Mutating an antibody Fv against a bacterial antibiotic biosynthesis monooxygenase

The target, a bacterial antibiotic biosynthesis monooxygenase: MTIVAIFEAVAGREDELAAALAALVAPTRAEDGCLDYDLHRDLERPGRFLFYENWTTRAAWNAHMESPHLRRHRETSPPLVARAEILQMEPTEGPD

The starting Fv, with heavy (HC) and light (LC) chains each numbered sequentially: VH: EVQLVQSGAEVKKPGASVKVSCKASGYTKRDPFAYWVRQAPGQGLEWIGEILIVSGITNFNEKFKSRATLTVDTSTSTAYLELSSLRSEDTAVYYCARGDFRQYWGQGTLVTVSS VL: DIQMTQSPSSLSASVGDRVTITCKASQNIKSWLAWFQQKPGKAPKGLIYSASKLQSGVPSRFSGSGSGTDFTLTISSLQPEDFATYYCQQDWSLPLTFGQGTKVEIK

Computed backbone of the complex, before any changes:
């Protein structure tokens, strides 16, 4: 299961959001069922960030959304985030 | 080589305040939090709180929330704990910790509160 | 607040012994449990994170297991440098809380 999460920072708070998002990487990669958890910064819009994620199952991703680090993030980061979008995806060309 | 160097030991009277510093060196810009923990003589470890380095967002143990202040000076890579209205039971070694899963710990700062 | 209870509070052991320390959480913390080692006069050192994963540079004689409420730290063959106090810590819910510690002494 692939997740693409896109975040746009409030103007002037881009580096604060970058740090807050970076704080999720190590604990997320330690979760059971996390295959990939990669943070990217948009080269043309430095206040836009993307997570590229792969999870073994939807249940693993659901557990991630209730993890301590995600719960704390949702409590503390809203003032930094102007826009967020989560795309839940699957392969379209088949598993083989 | 990441190192956390804390300020020196302090002796304080009841009712005073103390400010402990924790300077990071050799560390990358990916470090999200500074954590503060204390240990009273002969006792276990007690979490005081944490601060997200760049944003200044804090979380506190409720026990300390009214008396503790966490700050960061990003230009010097230094985190600070200030604890006010000191009592004799605040006598402890105060530690800072940083890194993934608190990998890196400072050497500790003994704060003694006595009249 | 989540209470963390370690057993035993202390133990005496010889070099080469297998040592087992347990930690119980007052509620389900899944696998969000860490183990720390502290020698007298020194800062704590991380051993285990996420219940069972070794921190970098930690010898393979250390292992952790468990999930939910019951967790175990095992030292398969105790070495002279392993005499210390061991703490568990949960990071499932704030405030972060530690067990009371288990002191491992030379017999």

All structures and effects described here come from computational prediction, not measurement.

1. How is binding expected to change with HC V54H and LC Y49W? It is likely much impaired. HC V54 rests against target E16 and A19, and LC Y49 against target A30. The variant cannot be placed reliably, perhaps because one of these sites lacks room for a larger side chain. The starting design remains the incumbent.

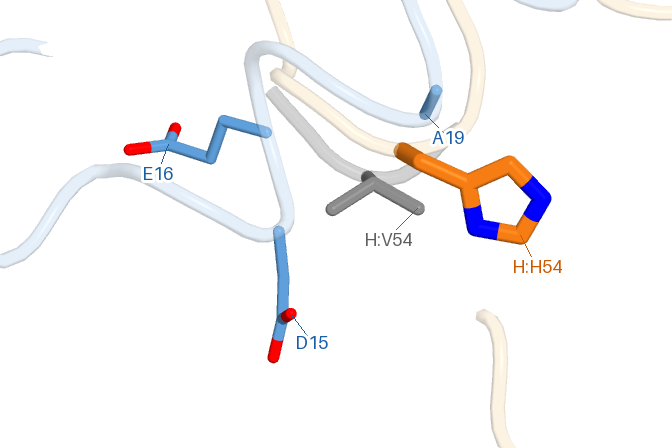
HC V54H beside target D15, E16 and A19, with the old side chain gray, the new one orange and target residues blue. Throughout, dashed lines are the polar contacts of just the one model drawn; the discussion ignores those that don't recur across predictions.

2. Can HC L52D with LC L94D out-bind the incumbent? No, it is predicted to fall far short. The leucines cover target A20 and R72, respectively, and no dependable pose survives their replacement. Aspartate could in principle pair with arginine, but losing nonpolar surface and burying charge probably cost more.

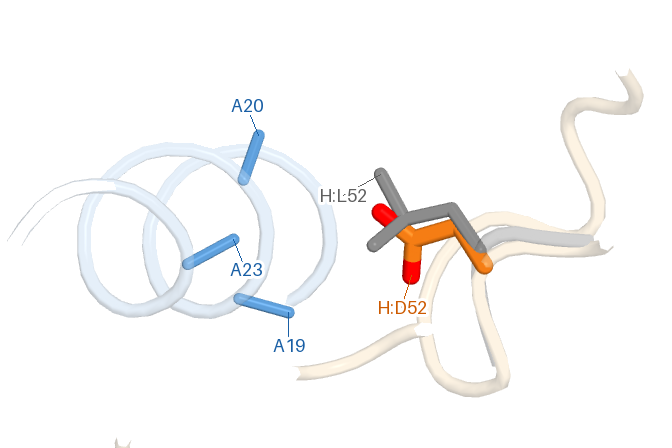
HC L52D with target A19, A20 and A23.

3. Is the version with HC D100Y and LC W92Y a better binder? No, it is modelled as a far poorer one. HC D100 meets target A26, while LC W92 lies against target P68 and R71 and hydrogen-bonds to R71 through its backbone. The variant's placement is uncertain, so neither mutation can be singled out.

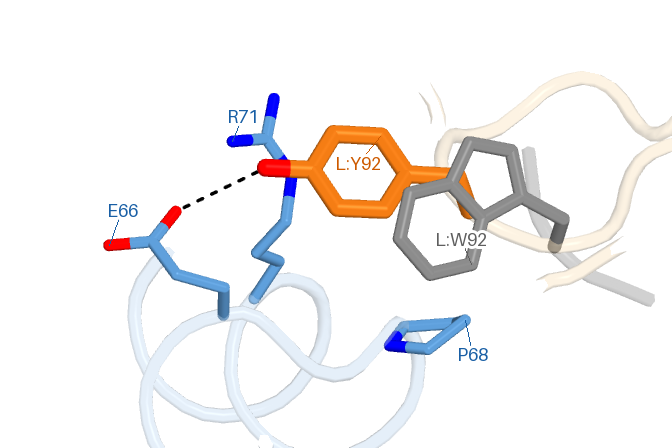
LC W92Y with target E66, P68 and R71.

4. Say we introduce HC S55Y and LC K53D: gain, loss or no real change? A large predicted loss, with no convincing pose. In the incumbent, HC S55 touches target E16 and LC K53 hydrogen-bonds to the backbone of target A30. Tyrosine may crowd the first site, and aspartate cannot replace lysine as a donor.

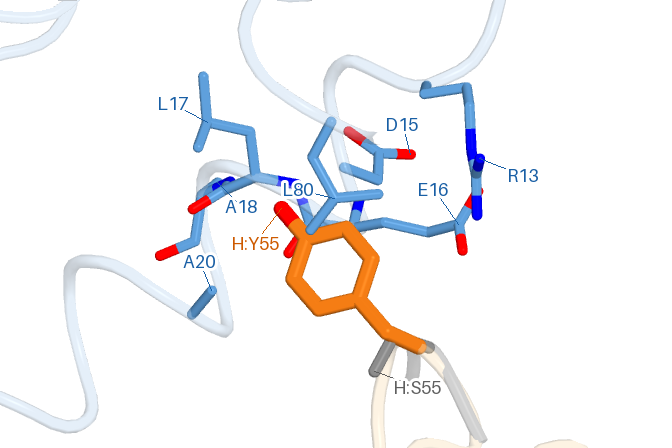
HC S55Y with nearby target residues, including D15, E16 and A20.

5. Where does HC F33Y with LC D91Q stand against the incumbent? Ahead in predicted binding, so both mutations are kept. HC Y33 still sits on target A23. LC Q91 gives up a backbone hydrogen bond to target R72 and only grazes P68. Meanwhile, HC F101 leaves target P27, and HC R102 approaches the like-charged target R72. These contacts do not explain the gain.

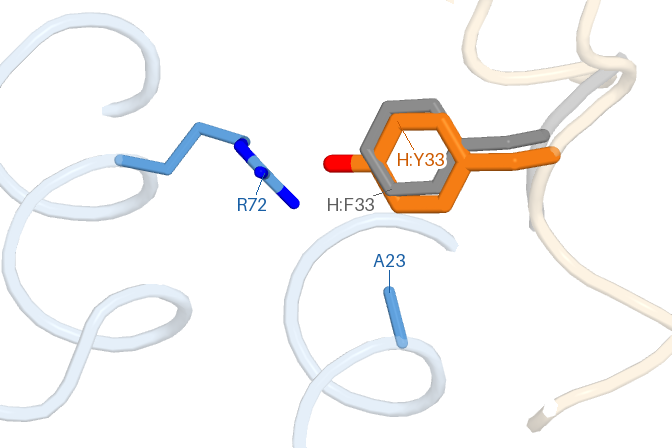
HC F33Y with target A23 and R72.

6. What is the expected effect of HC E50M and HC V54Y? Binding is likely far weaker. The incumbent's HC E50 forms a salt bridge with target R72, and HC V54 contacts target A19. No reliable pose emerges for the variant. Methionine removes the charge pairing, while tyrosine may be too bulky, as histidine may be in round 1.

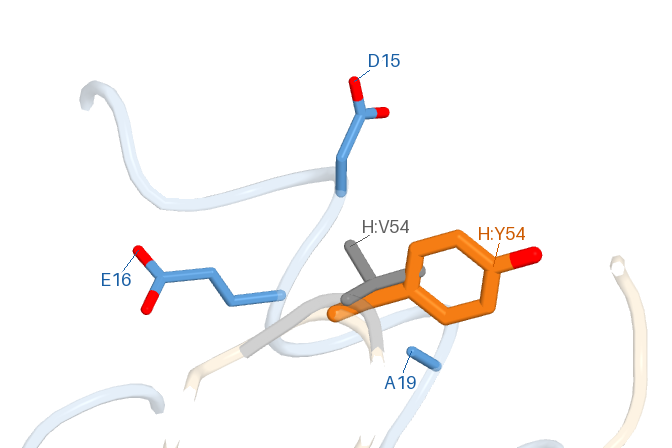
HC V54Y with target D15, E16 and A19.

7. Can HC Y33E with LC W32T out-bind the incumbent? No, its computed binding falls far short, and its position is unresolved. HC Y33 covers target A23, and LC W32 spans target E31, P68 and H69. Glutamate and threonine probably cannot supply the broad surfaces of those rings.

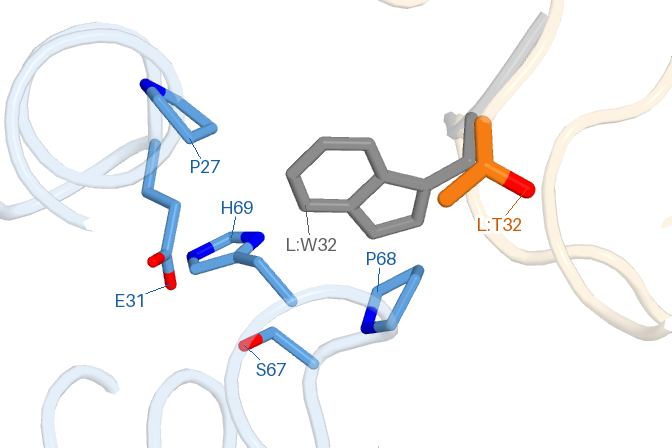
LC W32T with target P27, E31, S67, P68 and H69.

8. Do HC E50R and LC S93G make a better binder? No, a much poorer one is predicted, without a trustworthy pose. Arginine puts a positive charge where HC E50 pairs with target R72, which suggests repulsion. LC S93 only brushes target R71, but glycine could also loosen its loop.

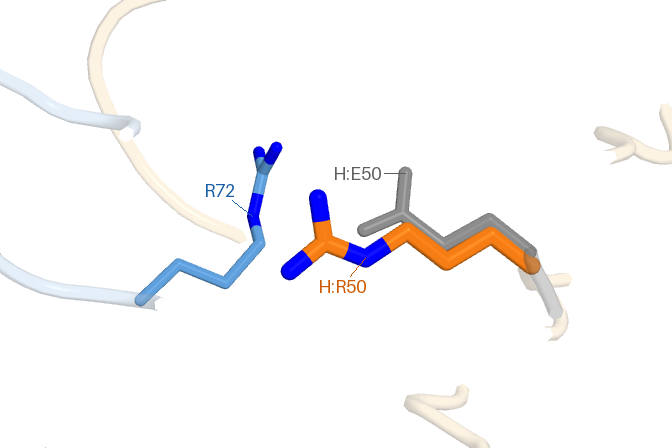
HC E50R with target R72.

9. Suppose we make HC L52F and LC S50V: gain, loss or no real change? A predicted gain, and both carry forward. HC F52 stays on target A20, and LC V50, like the serine, hardly reaches target A30. Elsewhere, HC Y33 moves from target A23 to R72, HC V54 takes over target E16 from HC S55, and HC F101 regains target P27. The benefit may come from this resettling.

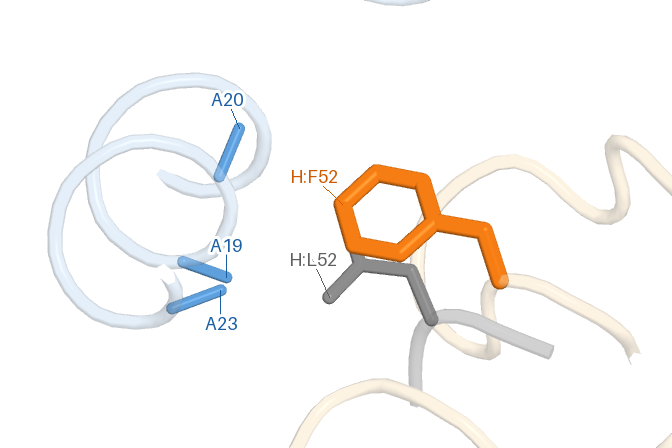
HC L52F with target A19, A20 and A23.

10. Where does HC P32I with HC E50W stand? Far behind the incumbent in the prediction, with no settled placement. HC P32 lies on target A23, and its ring may help shape the loop. Tryptophan at HC 50 adds bulk and cannot keep the salt bridge to target R72. Either mutation could be responsible.

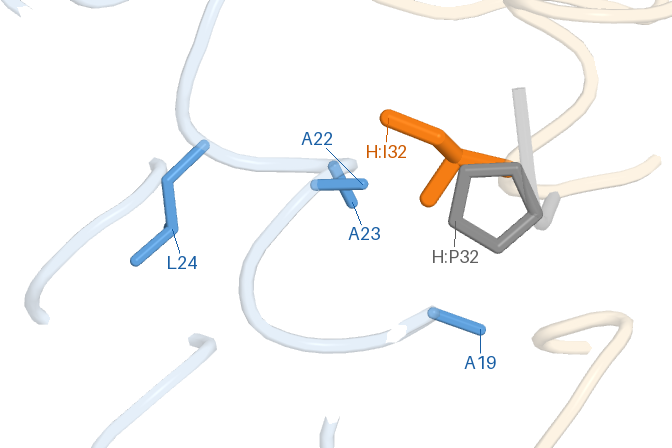
HC P32I with target A19, A22, A23 and L24.

11. How should binding with HC I57Y and HC F101Y compare with the incumbent's? It is predicted to be comparable, so neither is kept. HC Y57 adds target E75 to the existing T76 contact. HC Y101 retains target P27 but trades A26 and A30 for P68 and H69, hydrogen-bonding to the histidine's backbone and side chain. The new interactions may merely offset the lost packing and the cost of burying polar groups.

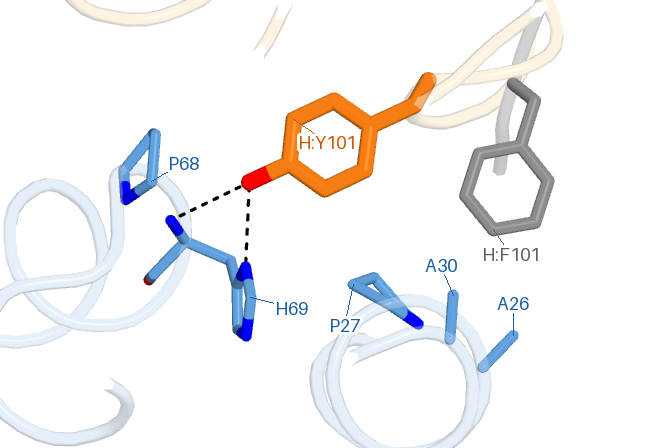
HC F101Y with target A26, P27, A30, P68 and H69.

12. Can HC Y33W with HC N59L out-bind the incumbent? Yes, the prediction says it can, and it becomes the incumbent. HC W33 keeps target R72 and extends to T76. Where the asparagine has no consistent contact, HC L59 lies against target R72, E75 and T76. HC Y35 also gains a hydrogen bond to target R72 and HC F52 reaches target A19, though HC F101 loses target A26. Fuller coverage around the arginine plausibly explains the pair's advantage.

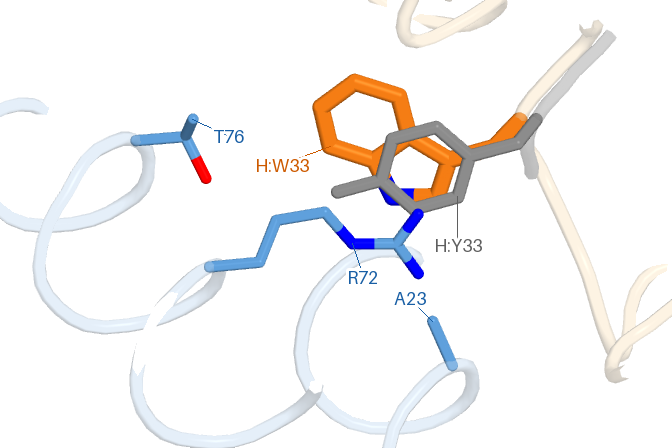
HC Y33W with target A23, R72 and T76.

13. Is the version with HC Y35E and LC W92V the better binder? No, it is computed to be far poorer. HC E35 turns the hydrogen bond with target R72 into a salt bridge. LC V92, however, only skims target P68 and R71 and loses the backbone hydrogen bond to R71. The lost tryptophan packing may outweigh the new charge pair, or burying glutamate may itself be costly.

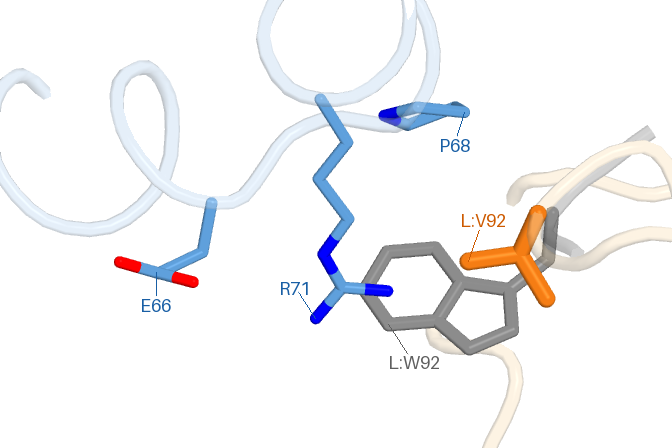
LC W92V with target E66, P68 and R71.

14. Say we introduce HC K29Q and HC F52I: gain, loss or no real change? A predicted loss. Neither residue at HC 29 steadily touches the target. HC I52 abandons target A19 and A20 and just brushes T76. HC W33 also loses target T76, and HC Y35 its hydrogen bond to target R72. This suggests that the phenylalanine helps seat its neighbours, though the pair does not isolate it.

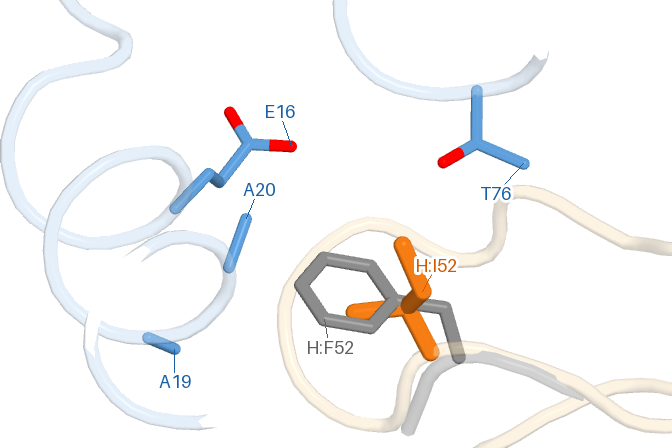
HC F52I with target E16, A19, A20 and T76.

15. Where does HC P32I with HC D100E stand against the incumbent? Far behind in modelled binding. HC I32 keeps target A19 and A23, and HC E100 keeps target A26 and P27. HC F52 slips off target A19, which hardly accounts for so large a drop. Proline's rigidity may matter, consistent with round 10, but HC P32I is never tested alone.

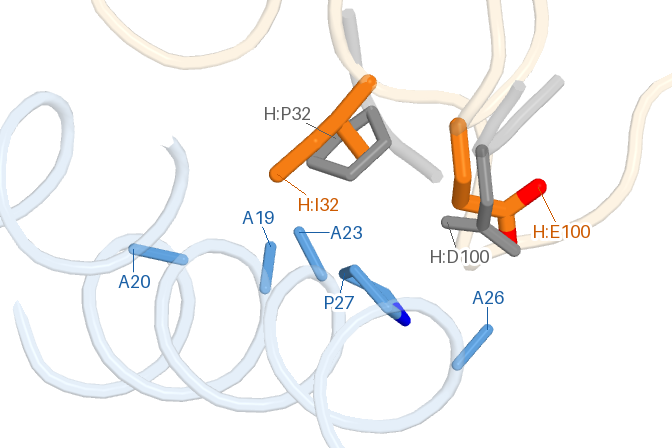
HC P32I and HC D100E with target A19, A20, A23, A26 and P27.

The best design comes from round 12 and is predicted to bind far better than the start, with a confidently modelled interface. It carries HC F33W, L52F and N59L, plus LC S50V and D91Q.

Its sequence: VH: EVQLVQSGAEVKKPGASVKVSCKASGYTKRDPWAYWVRQAPGQGLEWIGEIFIVSGITLFNEKFKSRATLTVDTSTSTAYLELSSLRSEDTAVYYCARGDFRQYWGQGTLVTVSS VL: DIQMTQSPSSLSASVGDRVTITCKASQNIKSWLAWFQQKPGKAPKGLIYVASKLQSGVPSRFSGSGSGTDFTLTISSLQPEDFATYYCQQQWSLPLTFGQGTKVEIK

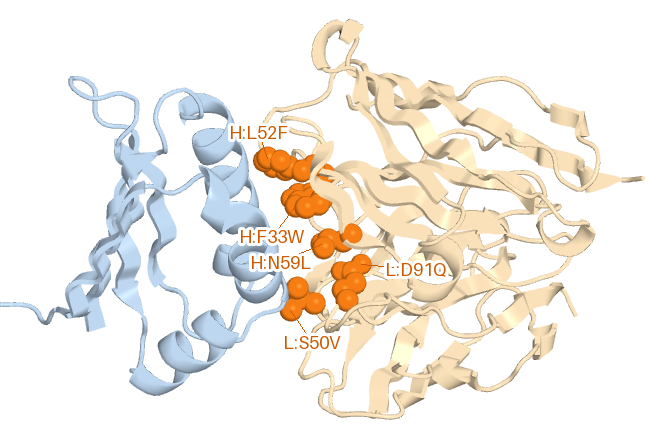
The whole final complex, with the target pale blue, the binder pale orange and side chains that differ from the start as orange spheres.

Because the mutations come in pairs, the preference at any one position is an inference. The predictions favor surrounding target R72 with an acid at HC 50, a hydrogen-bonding tyrosine at HC 35, a large aromatic at HC 33 and leucine at HC 59. Along the target helix from E16 to A23, they favor a compact valine at HC 54, phenylalanine at HC 52 and proline at HC 32. They also favor keeping LC W32 and W92 around target P68, HC D100 beside target A26 and P27, and LC K53 at target A30. Tyrosines at HC 57 and 101 are tolerated together without benefit.

The changes to avoid are removing the acid at HC 50, enlarging HC 54 or 55, shrinking the LC tryptophans, and putting acids in place of packing residues. An added hydrogen bond or salt bridge does not guarantee better predicted binding.